# Mutating a nanobody against a Gluconobacter histidine kinase domain protein

The target was a signal transduction histidine kinase dimerisation/phosphoacceptor domain-containing protein from Gluconobacter.

Target sequence, possibly one domain of the protein: MLHPQELKDMSQDPALPPSSTDDSKAFRHDLRNALSPAMLCADILTSHSDESVRKHAGTIVEALEKALRLLKKPTSSQ

Starting nanobody, numbered sequentially along the chain: QVQLVESGGGLVQAGGSLRLSCAASGSISDFLYRGWYRQAPGKQRELVAAIANSGKELYADSVKGRFTLSRDNAKNTVYLQMNSLKPEDTAVYYCNVFSDDYYWGQGTQVTVSS

Here is the predicted structure of the unmutated complex.
Amino acid sequence: MLHPQELKDMSQDPALPPSSTDDSKAFRHDLRNALSPAMLCADILTSHSDESVRKHAGTIVEALEKALRLLKKPTSSQ
Amino acid sequence: QVQLVESGGGLVQAGGSLRLSCAASGSISDFLYRGWYRQAPGKQRELVAAIANSGKELYADSVKGRFTLSRDNAKNTVYLQMNSLKPEDTAVYYCNVFSDDYYWGQGTQVTVSS
């Protein structure tokens, strides 16, 4: 008697899981990690020998710091 | 919460070497990178060297080739090996951990005499 196991495999619905809150935490974590190399490079450039480069790097650092702080706090839908 | 303790600073002649250590206590699982900054009198604090969670290392051009980061994750410790020291390396060296903000140690003085 050969009953294909494929019928049960095709009936596997994806289990539902994480809530939108869990997806938001995973997204924020991934985005923070993606921004980390940019932050490091900008931090290094704040000590560049060219004054114009230091100034622009400082602006980038400030913007990234703000973004990272926003990503730490959970967003309210209200 | 993270607490950072630096050690290994001191007085050294030009051309000499020092090894700085930074032991961290507490959780570091959400930190993006950790490293070393320095501040000389009258100057802004500048990043010297850092290591990201991925293991990638970045160095300021002024120290590249002379300074080397390493880490011991079991001890939650990052090291900065400073070779071929120059008088312009004289500064207070701060260990840091970065996440959404900077966390600082107390600083350790490095003085390089000519």

All structures and outcomes here were computed rather than measured, so they remain plausible but untested predictions.

Step 1. The nanobody received p.Tyr59Ser in CDR2 and p.Asp100Glu in CDR3, and became a far better predicted binder. The starting design could not be placed reliably on the target, but now Glu100 formed salt bridges with target Arg32 and Lys72 and rested against Leu68. Ser59 only grazed target Ile44. Glutamate's longer reach may have helped, as may removing a bulky tyrosine, but the effects were not separated. This variant became the reference, the design on which further mutations were made.

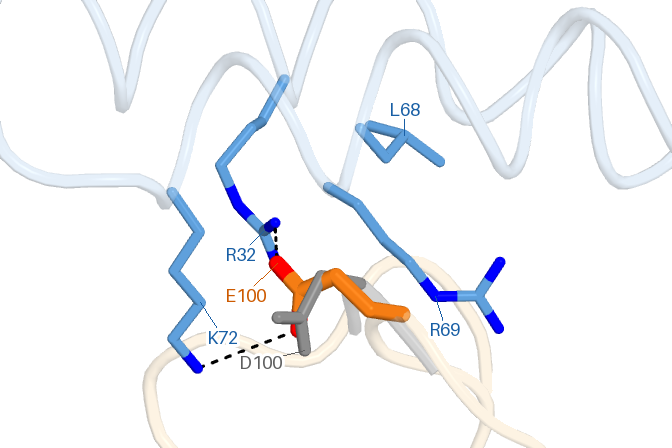
The p.Asp100Glu site, with the old side chain in gray, the new one in orange, and target Arg32, Leu68, Arg69 and Lys72 in blue. Only one of the repeated predictions is pictured each time, with dashes for its possible hydrogen bonds; the discussion ignores those that don't recur across predictions.

Step 2. With p.Ser54Asp in CDR2 and p.Glu100Thr in CDR3, the modelled interaction got much weaker. In the reference, Ser54 lightly brushed target Asn33 and Pro37, while Glu100 paired with two positive side chains. The variant had no dependable binding geometry. Threonine cannot form those salt bridges, and aspartate may have brought an unpartnered charge to the interface edge. Neither mutation was kept.

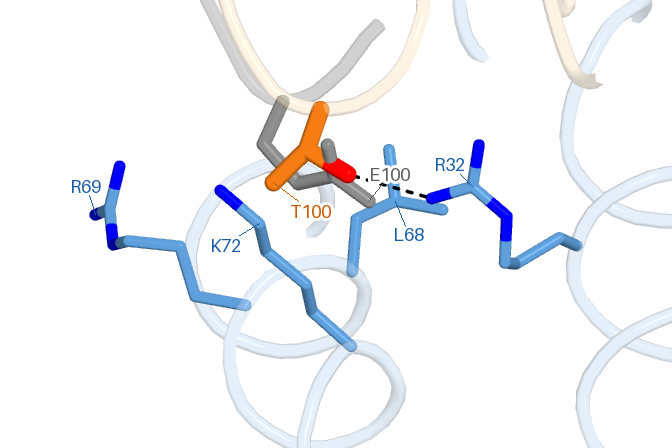
The p.Glu100Thr mutation beside target Arg32, Leu68, Arg69 and Lys72.

Step 3. Two CDR3 mutations, p.Phe98Val and p.Tyr102Asp, gave a far poorer predicted binder. Phe98 had lain against target Met39 and Leu68, and Tyr102 had hydrogen-bonded to target Asp43. No convincing complex emerged without the two rings. Valine offers less hydrophobic surface, and an aspartate near Asp43 would plausibly replace a hydrogen bond with repulsion. The reference stayed as it was.

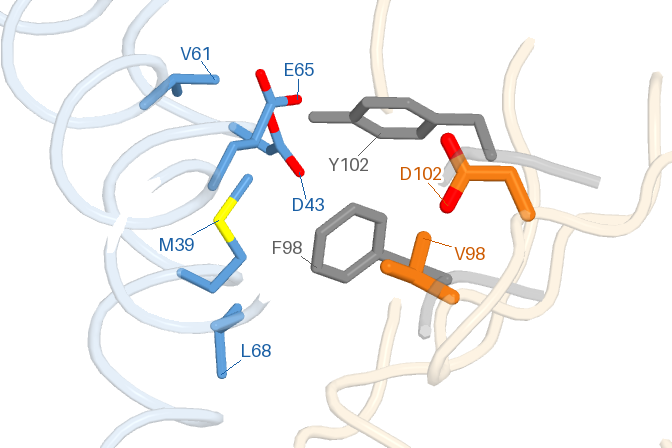
The p.Tyr102Asp and p.Phe98Val variant laid onto the reference pose, with target Met39, Asp43, Val61, Glu65 and Leu68.

Step 4. In CDR2, p.Ala52Asn and p.Ser54Tyr were together expected to reduce affinity sharply. Ala52 had sat against target Ser36, with Ser54 just reaching Asn33 and Pro37. The variant's placement was too uncertain to show new contacts. A polar amide at position 52 or a large ring at 54 may have fitted this stretch of helix badly, and both were dropped.

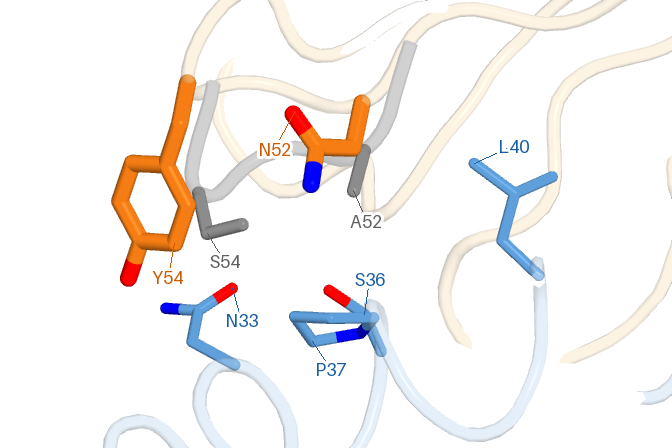
The p.Ala52Asn and p.Ser54Tyr mutations with target Asn33, Ser36, Pro37 and Leu40.

Step 5. Combining p.Ser59Phe in CDR2 with p.Phe98Gly in CDR3 made the modelled interaction far weaker, and the pair was discarded. The nanobody no longer settled into a clear position. Glycine removed the side chain that had covered target Met39 and Leu68 and may have loosened the loop. Phenylalanine also restored a ring at position 59, near target Ile44, so either mutation could have been responsible.

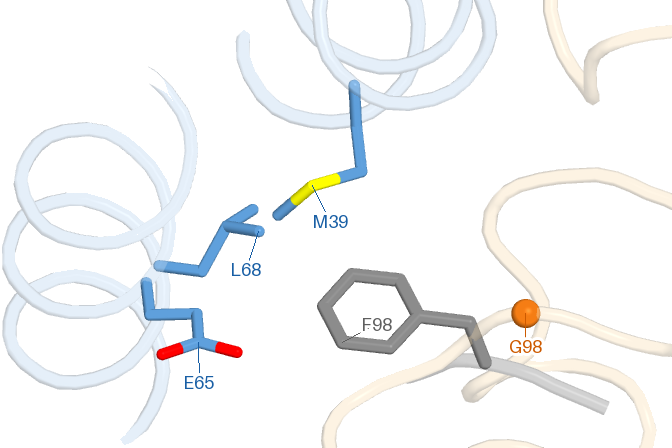
The p.Phe98Gly site with target Met39, Glu65 and Leu68.

Step 6. The CDR3 pair p.Ser99Thr and p.Tyr102His produced a poorer predicted binder. Ser99 had skimmed target Arg32, Leu68 and Lys72, whereas Thr99 skimmed only Arg32. Tyr102's hydrogen bond and close fit with target Asp43 gave way to faint histidine contacts with Asp43 and Glu65. The shorter ring probably could not match the reach of tyrosine's hydroxyl, although this mutation was not tested alone. The reference held.

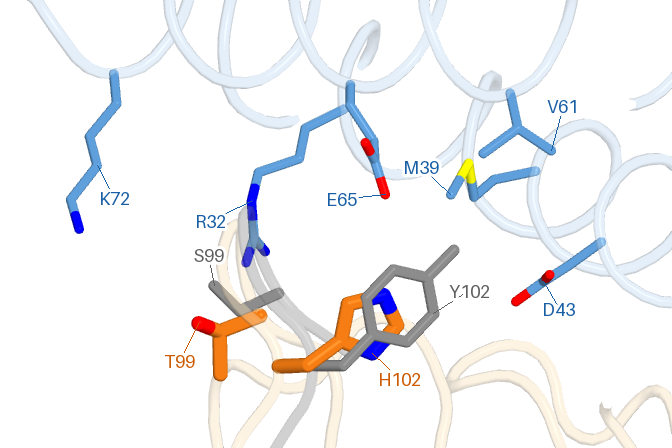
The p.Tyr102His and p.Ser99Thr mutations among target Arg32, Met39, Asp43, Val61, Glu65 and Lys72.

Step 7. When p.Ser99Thr was paired with its CDR3 neighbour p.Glu100Val, the modelled interaction got weaker. Valine could not reproduce the glutamate's salt bridges to target Arg32 and Lys72, and two adjacent beta-branched residues may have constrained the loop. With no trustworthy geometry for the variant, both explanations were tentative. The pair was set aside.

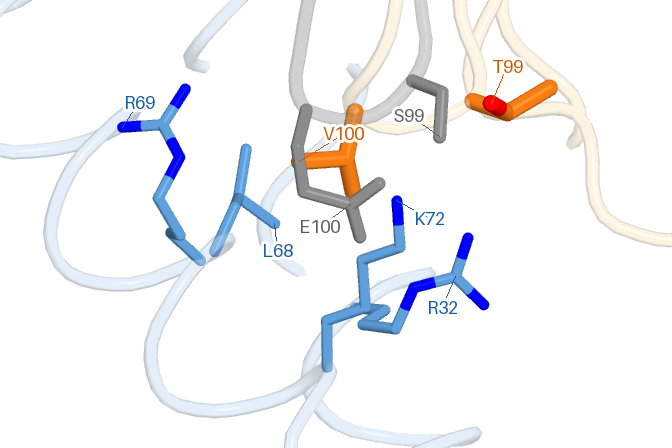
The p.Glu100Val and p.Ser99Thr mutations near target Arg32, Leu68, Arg69 and Lys72.

Step 8. Introducing p.Ser54Ile in CDR2 and p.Phe98Val in CDR3 left predicted affinity about the same. Ile54 nestled against target Asn33 and Pro37, which serine had hardly reached. Val98 lost the ring's contacts with target Met39 and Leu68, although binder Leu32 picked up Met39. Binder Asp30 lost its backbone hydrogen bond to target Arg32, and Glu100 lost its Arg32 salt bridge and Leu68 contact. Gains and losses apparently cancelled, showing that Phe98 was dispensable in this setting. The reference was retained.

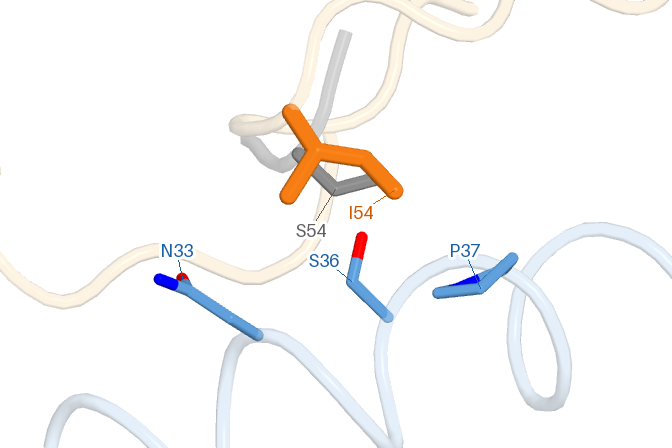
The p.Ser54Ile site with target Asn33, Ser36 and Pro37.

Step 9. The CDR2 mutations p.Ile51Thr and p.Ser54Asp were expected to reduce affinity greatly and were not kept. Ile51 had only a glancing contact with target Leu40, as Ser54 did with Asn33 and Pro37, so lost contacts hardly explained why a defined complex disappeared. Ile51 may have supported the nanobody's own fold. Aspartate at position 54 had also featured in step 2, hinting that this edge disfavored negative charge.

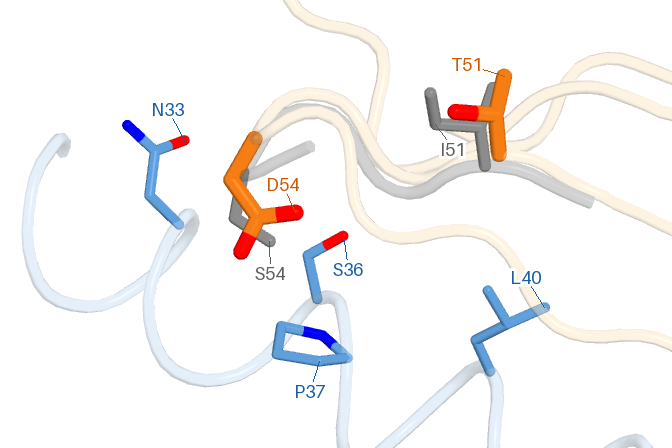
The p.Ser54Asp and p.Ile51Thr mutations beside target Asn33, Ser36, Pro37 and Leu40.

Step 10. In CDR1, p.Asp30Glu and p.Leu32Val made no appreciable difference to predicted binding. Asp30 had made a backbone hydrogen bond to target Arg32 and a salt bridge to Lys72; Glu30 instead leaned on Arg32 and paired with its charge. Val32 preserved leucine's contacts with target Arg32, Ser36 and Leu68 and added Met39. Binder Glu100, however, lost its Arg32 salt bridge and Leu68 contact. The interactions seemed merely redistributed, and the reference was unchanged.

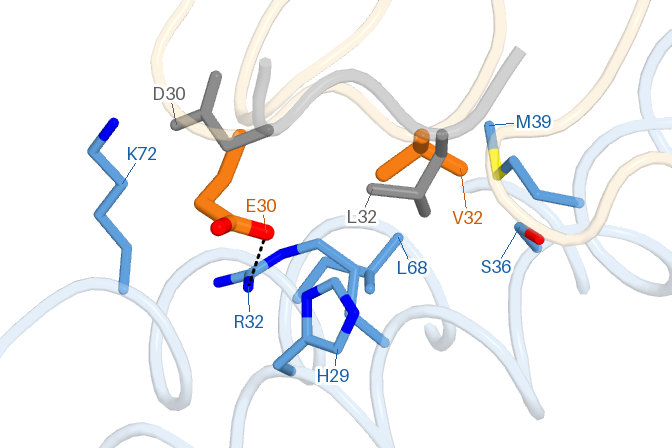
The p.Leu32Val and p.Asp30Glu mutations with target His29, Arg32, Ser36, Met39, Leu68 and Lys72.

Step 11. A variant carrying p.Asp30Gly in CDR1 and p.Glu100Val in CDR3 was a much poorer predicted binder. Both of the original acidic residues had engaged target Arg32 and Lys72, and without them the nanobody had no reliable placement. Removing the two together probably left this positive patch without a charge partner. The variant was dropped.

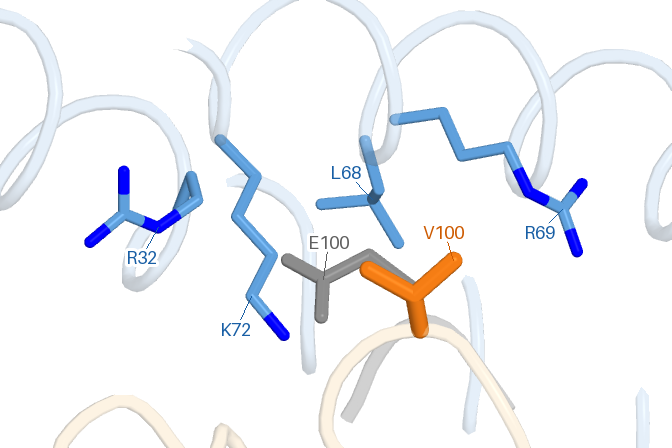
The p.Glu100Val site with target Arg32, Leu68, Arg69 and Lys72.

Step 12. After p.Leu32Phe in CDR1 and p.Lys56Arg in CDR2, the modelled interaction was far weaker. Leu32 had fitted among target Arg32, Ser36 and Leu68, and Lys56 had rested on target Pro37. The new contacts could not be resolved. A rigid ring may have crowded a space that accepted leucine or valine, though arginine's broader tip could also have interfered. Neither was carried forward.

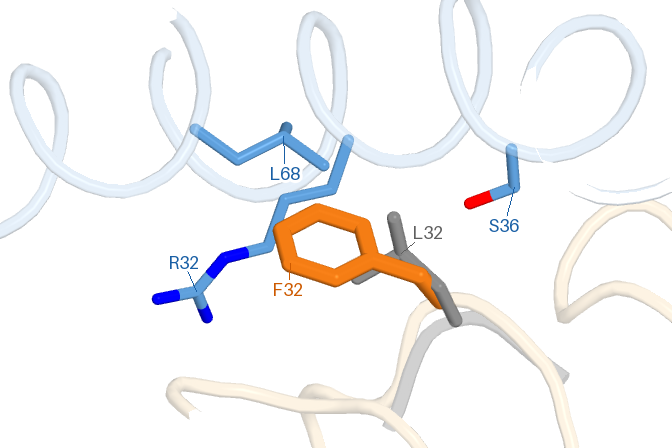
The p.Leu32Phe mutation among target Arg32, Ser36 and Leu68.

Step 13. Together, p.Ala52Leu in CDR2 and p.Glu100Val in CDR3 were expected to enhance affinity. Alanine had contacted only target Ser36, but Leu52 also covered Pro37 and Leu40. Val100 gave up glutamate's salt bridges and simply lay against target Lys72. Elsewhere, binder Leu32 and Tyr37 gained contacts with target Asn33 and Asp43, respectively, and binder Glu46 hydrogen-bonded to target Ser47, while binder Asp30, Tyr33 and Asn53 lost hydrogen bonds. Since Val100 had appeared in poorer variants in steps 7 and 11, leucine's hydrophobic coverage was the likelier benefit, though it was not isolated. The variant became the reference, with both mutations.

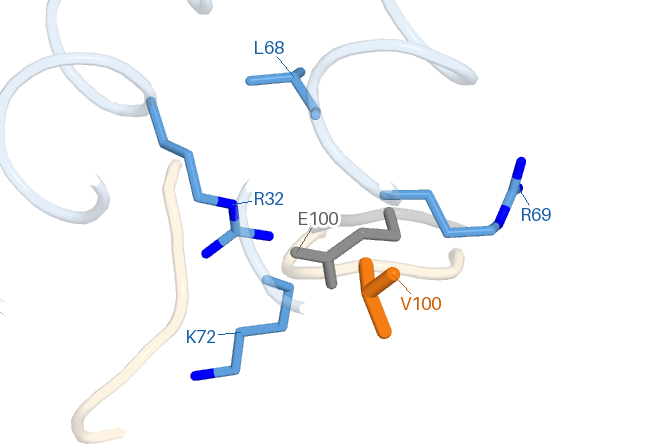
The p.Glu100Val mutation alongside target Arg32, Leu68, Arg69 and Lys72.

Step 14. Changing CDR3 with p.Asp101Tyr and p.Tyr102Asn yielded a far poorer predicted binder. In the current reference, Asp101 formed a salt bridge with target Arg69, and Tyr102 lay against target Glu65 and hydrogen-bonded to it. The variant lacked a credible bound arrangement, perhaps because tyrosine removed the charge pairing and asparagine was too short to replace the ring. Both original residues stayed.

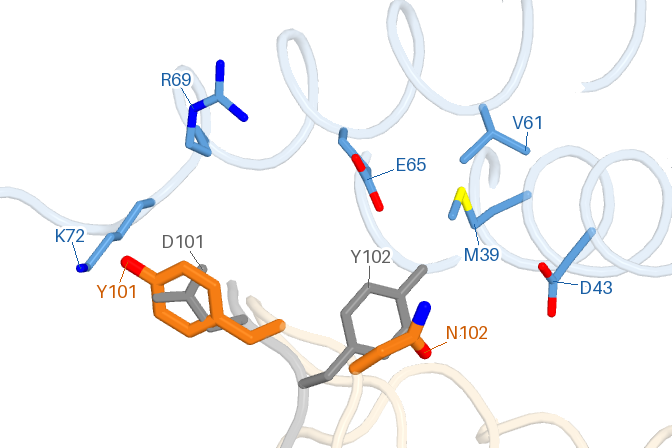
The p.Tyr102Asn and p.Asp101Tyr mutations with target Met39, Asp43, Val61, Glu65, Arg69 and Lys72.

Step 15. With p.Ser54Thr in CDR2 and p.Phe98Arg in CDR3, the modelled interaction got stronger. Phe98 had touched target Met39 and Leu68; Arg98 kept the Met39 contact, ran alongside Glu65 and formed salt bridges with Asp43 and Glu65. Binder Tyr33 regained its hydrogen bond to target Asp43 as Tyr37 lost its own, binder Leu32 traded target Asn33 for Met39, and binder Asp30 lost its salt bridge to target Lys72. Neither residue at position 54 contacted the target consistently, so the gain probably came from arginine, whose hydrocarbon stem and positive tip suit a methionine flanked by acids. Both mutations entered the reference.

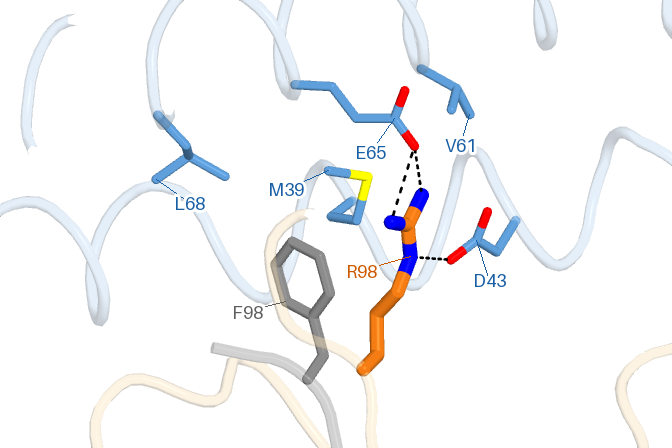
The p.Phe98Arg site with target Met39, Asp43, Val61, Glu65 and Leu68.

Step 16. The pairing of p.Leu58Ala in CDR2 with p.Arg98Gly in CDR3 was expected to reduce affinity severely. Leu58 had covered target Leu40 and Ile44, while Arg98 had bridged target Asp43 and Glu65. Trimming both side chains left no well-defined complex, presumably because hydrophobic coverage and charge pairing were removed at once. The reference stood.

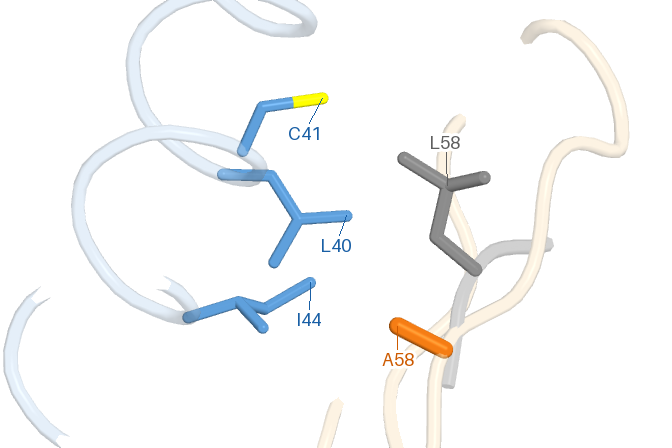
The p.Leu58Ala site with target Leu40, Cys41 and Ile44.

The best design overall came from step 15 and carried p.Ala52Leu, p.Ser54Thr, p.Tyr59Ser, p.Phe98Arg and p.Asp100Val relative to the start. It was a far better predicted binder than the starting nanobody, with a confidently modelled interface.

Final sequence: QVQLVESGGGLVQAGGSLRLSCAASGSISDFLYRGWYRQAPGKQRELVAAILNTGKELSADSVKGRFTLSRDNAKNTVYLQMNSLKPEDTAVYYCNVRSVDYYWGQGTQVTVSS

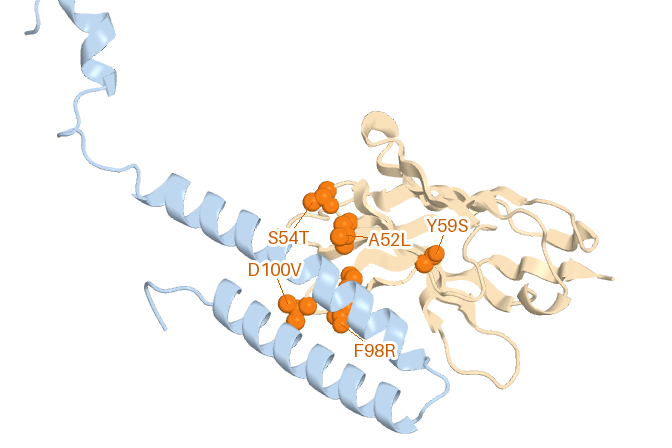
The whole final complex, with the target in pale blue, the binder in pale orange and the side chains that differ from the start as orange spheres.

On this helical target, the predictions favored a hydrophobic centre bordered by matched charges. Binder Leu47, Ala50, Leu52 and Leu58 gathered around target Leu40, with the leucines extending to Pro37 or Ile44. Binder Leu32 supplied a medium-sized aliphatic side chain against target Ser36, Met39 and Leu68. The target's acidic Asp43 and Glu65 suited arginine at binder position 98, supported by hydrogen bonds from Tyr33 and Tyr102 to Asp43. Target Arg32 was paired with an acid at binder position 30, and in that design Val100 could lie against target Leu68 and Arg69.

Because mutations came in pairs, the things to avoid were less certain. The predictions disfavored variants that removed the acids at binder positions 30 and 100 together, put glycine at 98 or aspartate at 54, or replaced Tyr102 with something shorter. Single examples also cautioned against a ring at 32 or 59, asparagine at 52 and alanine at 58.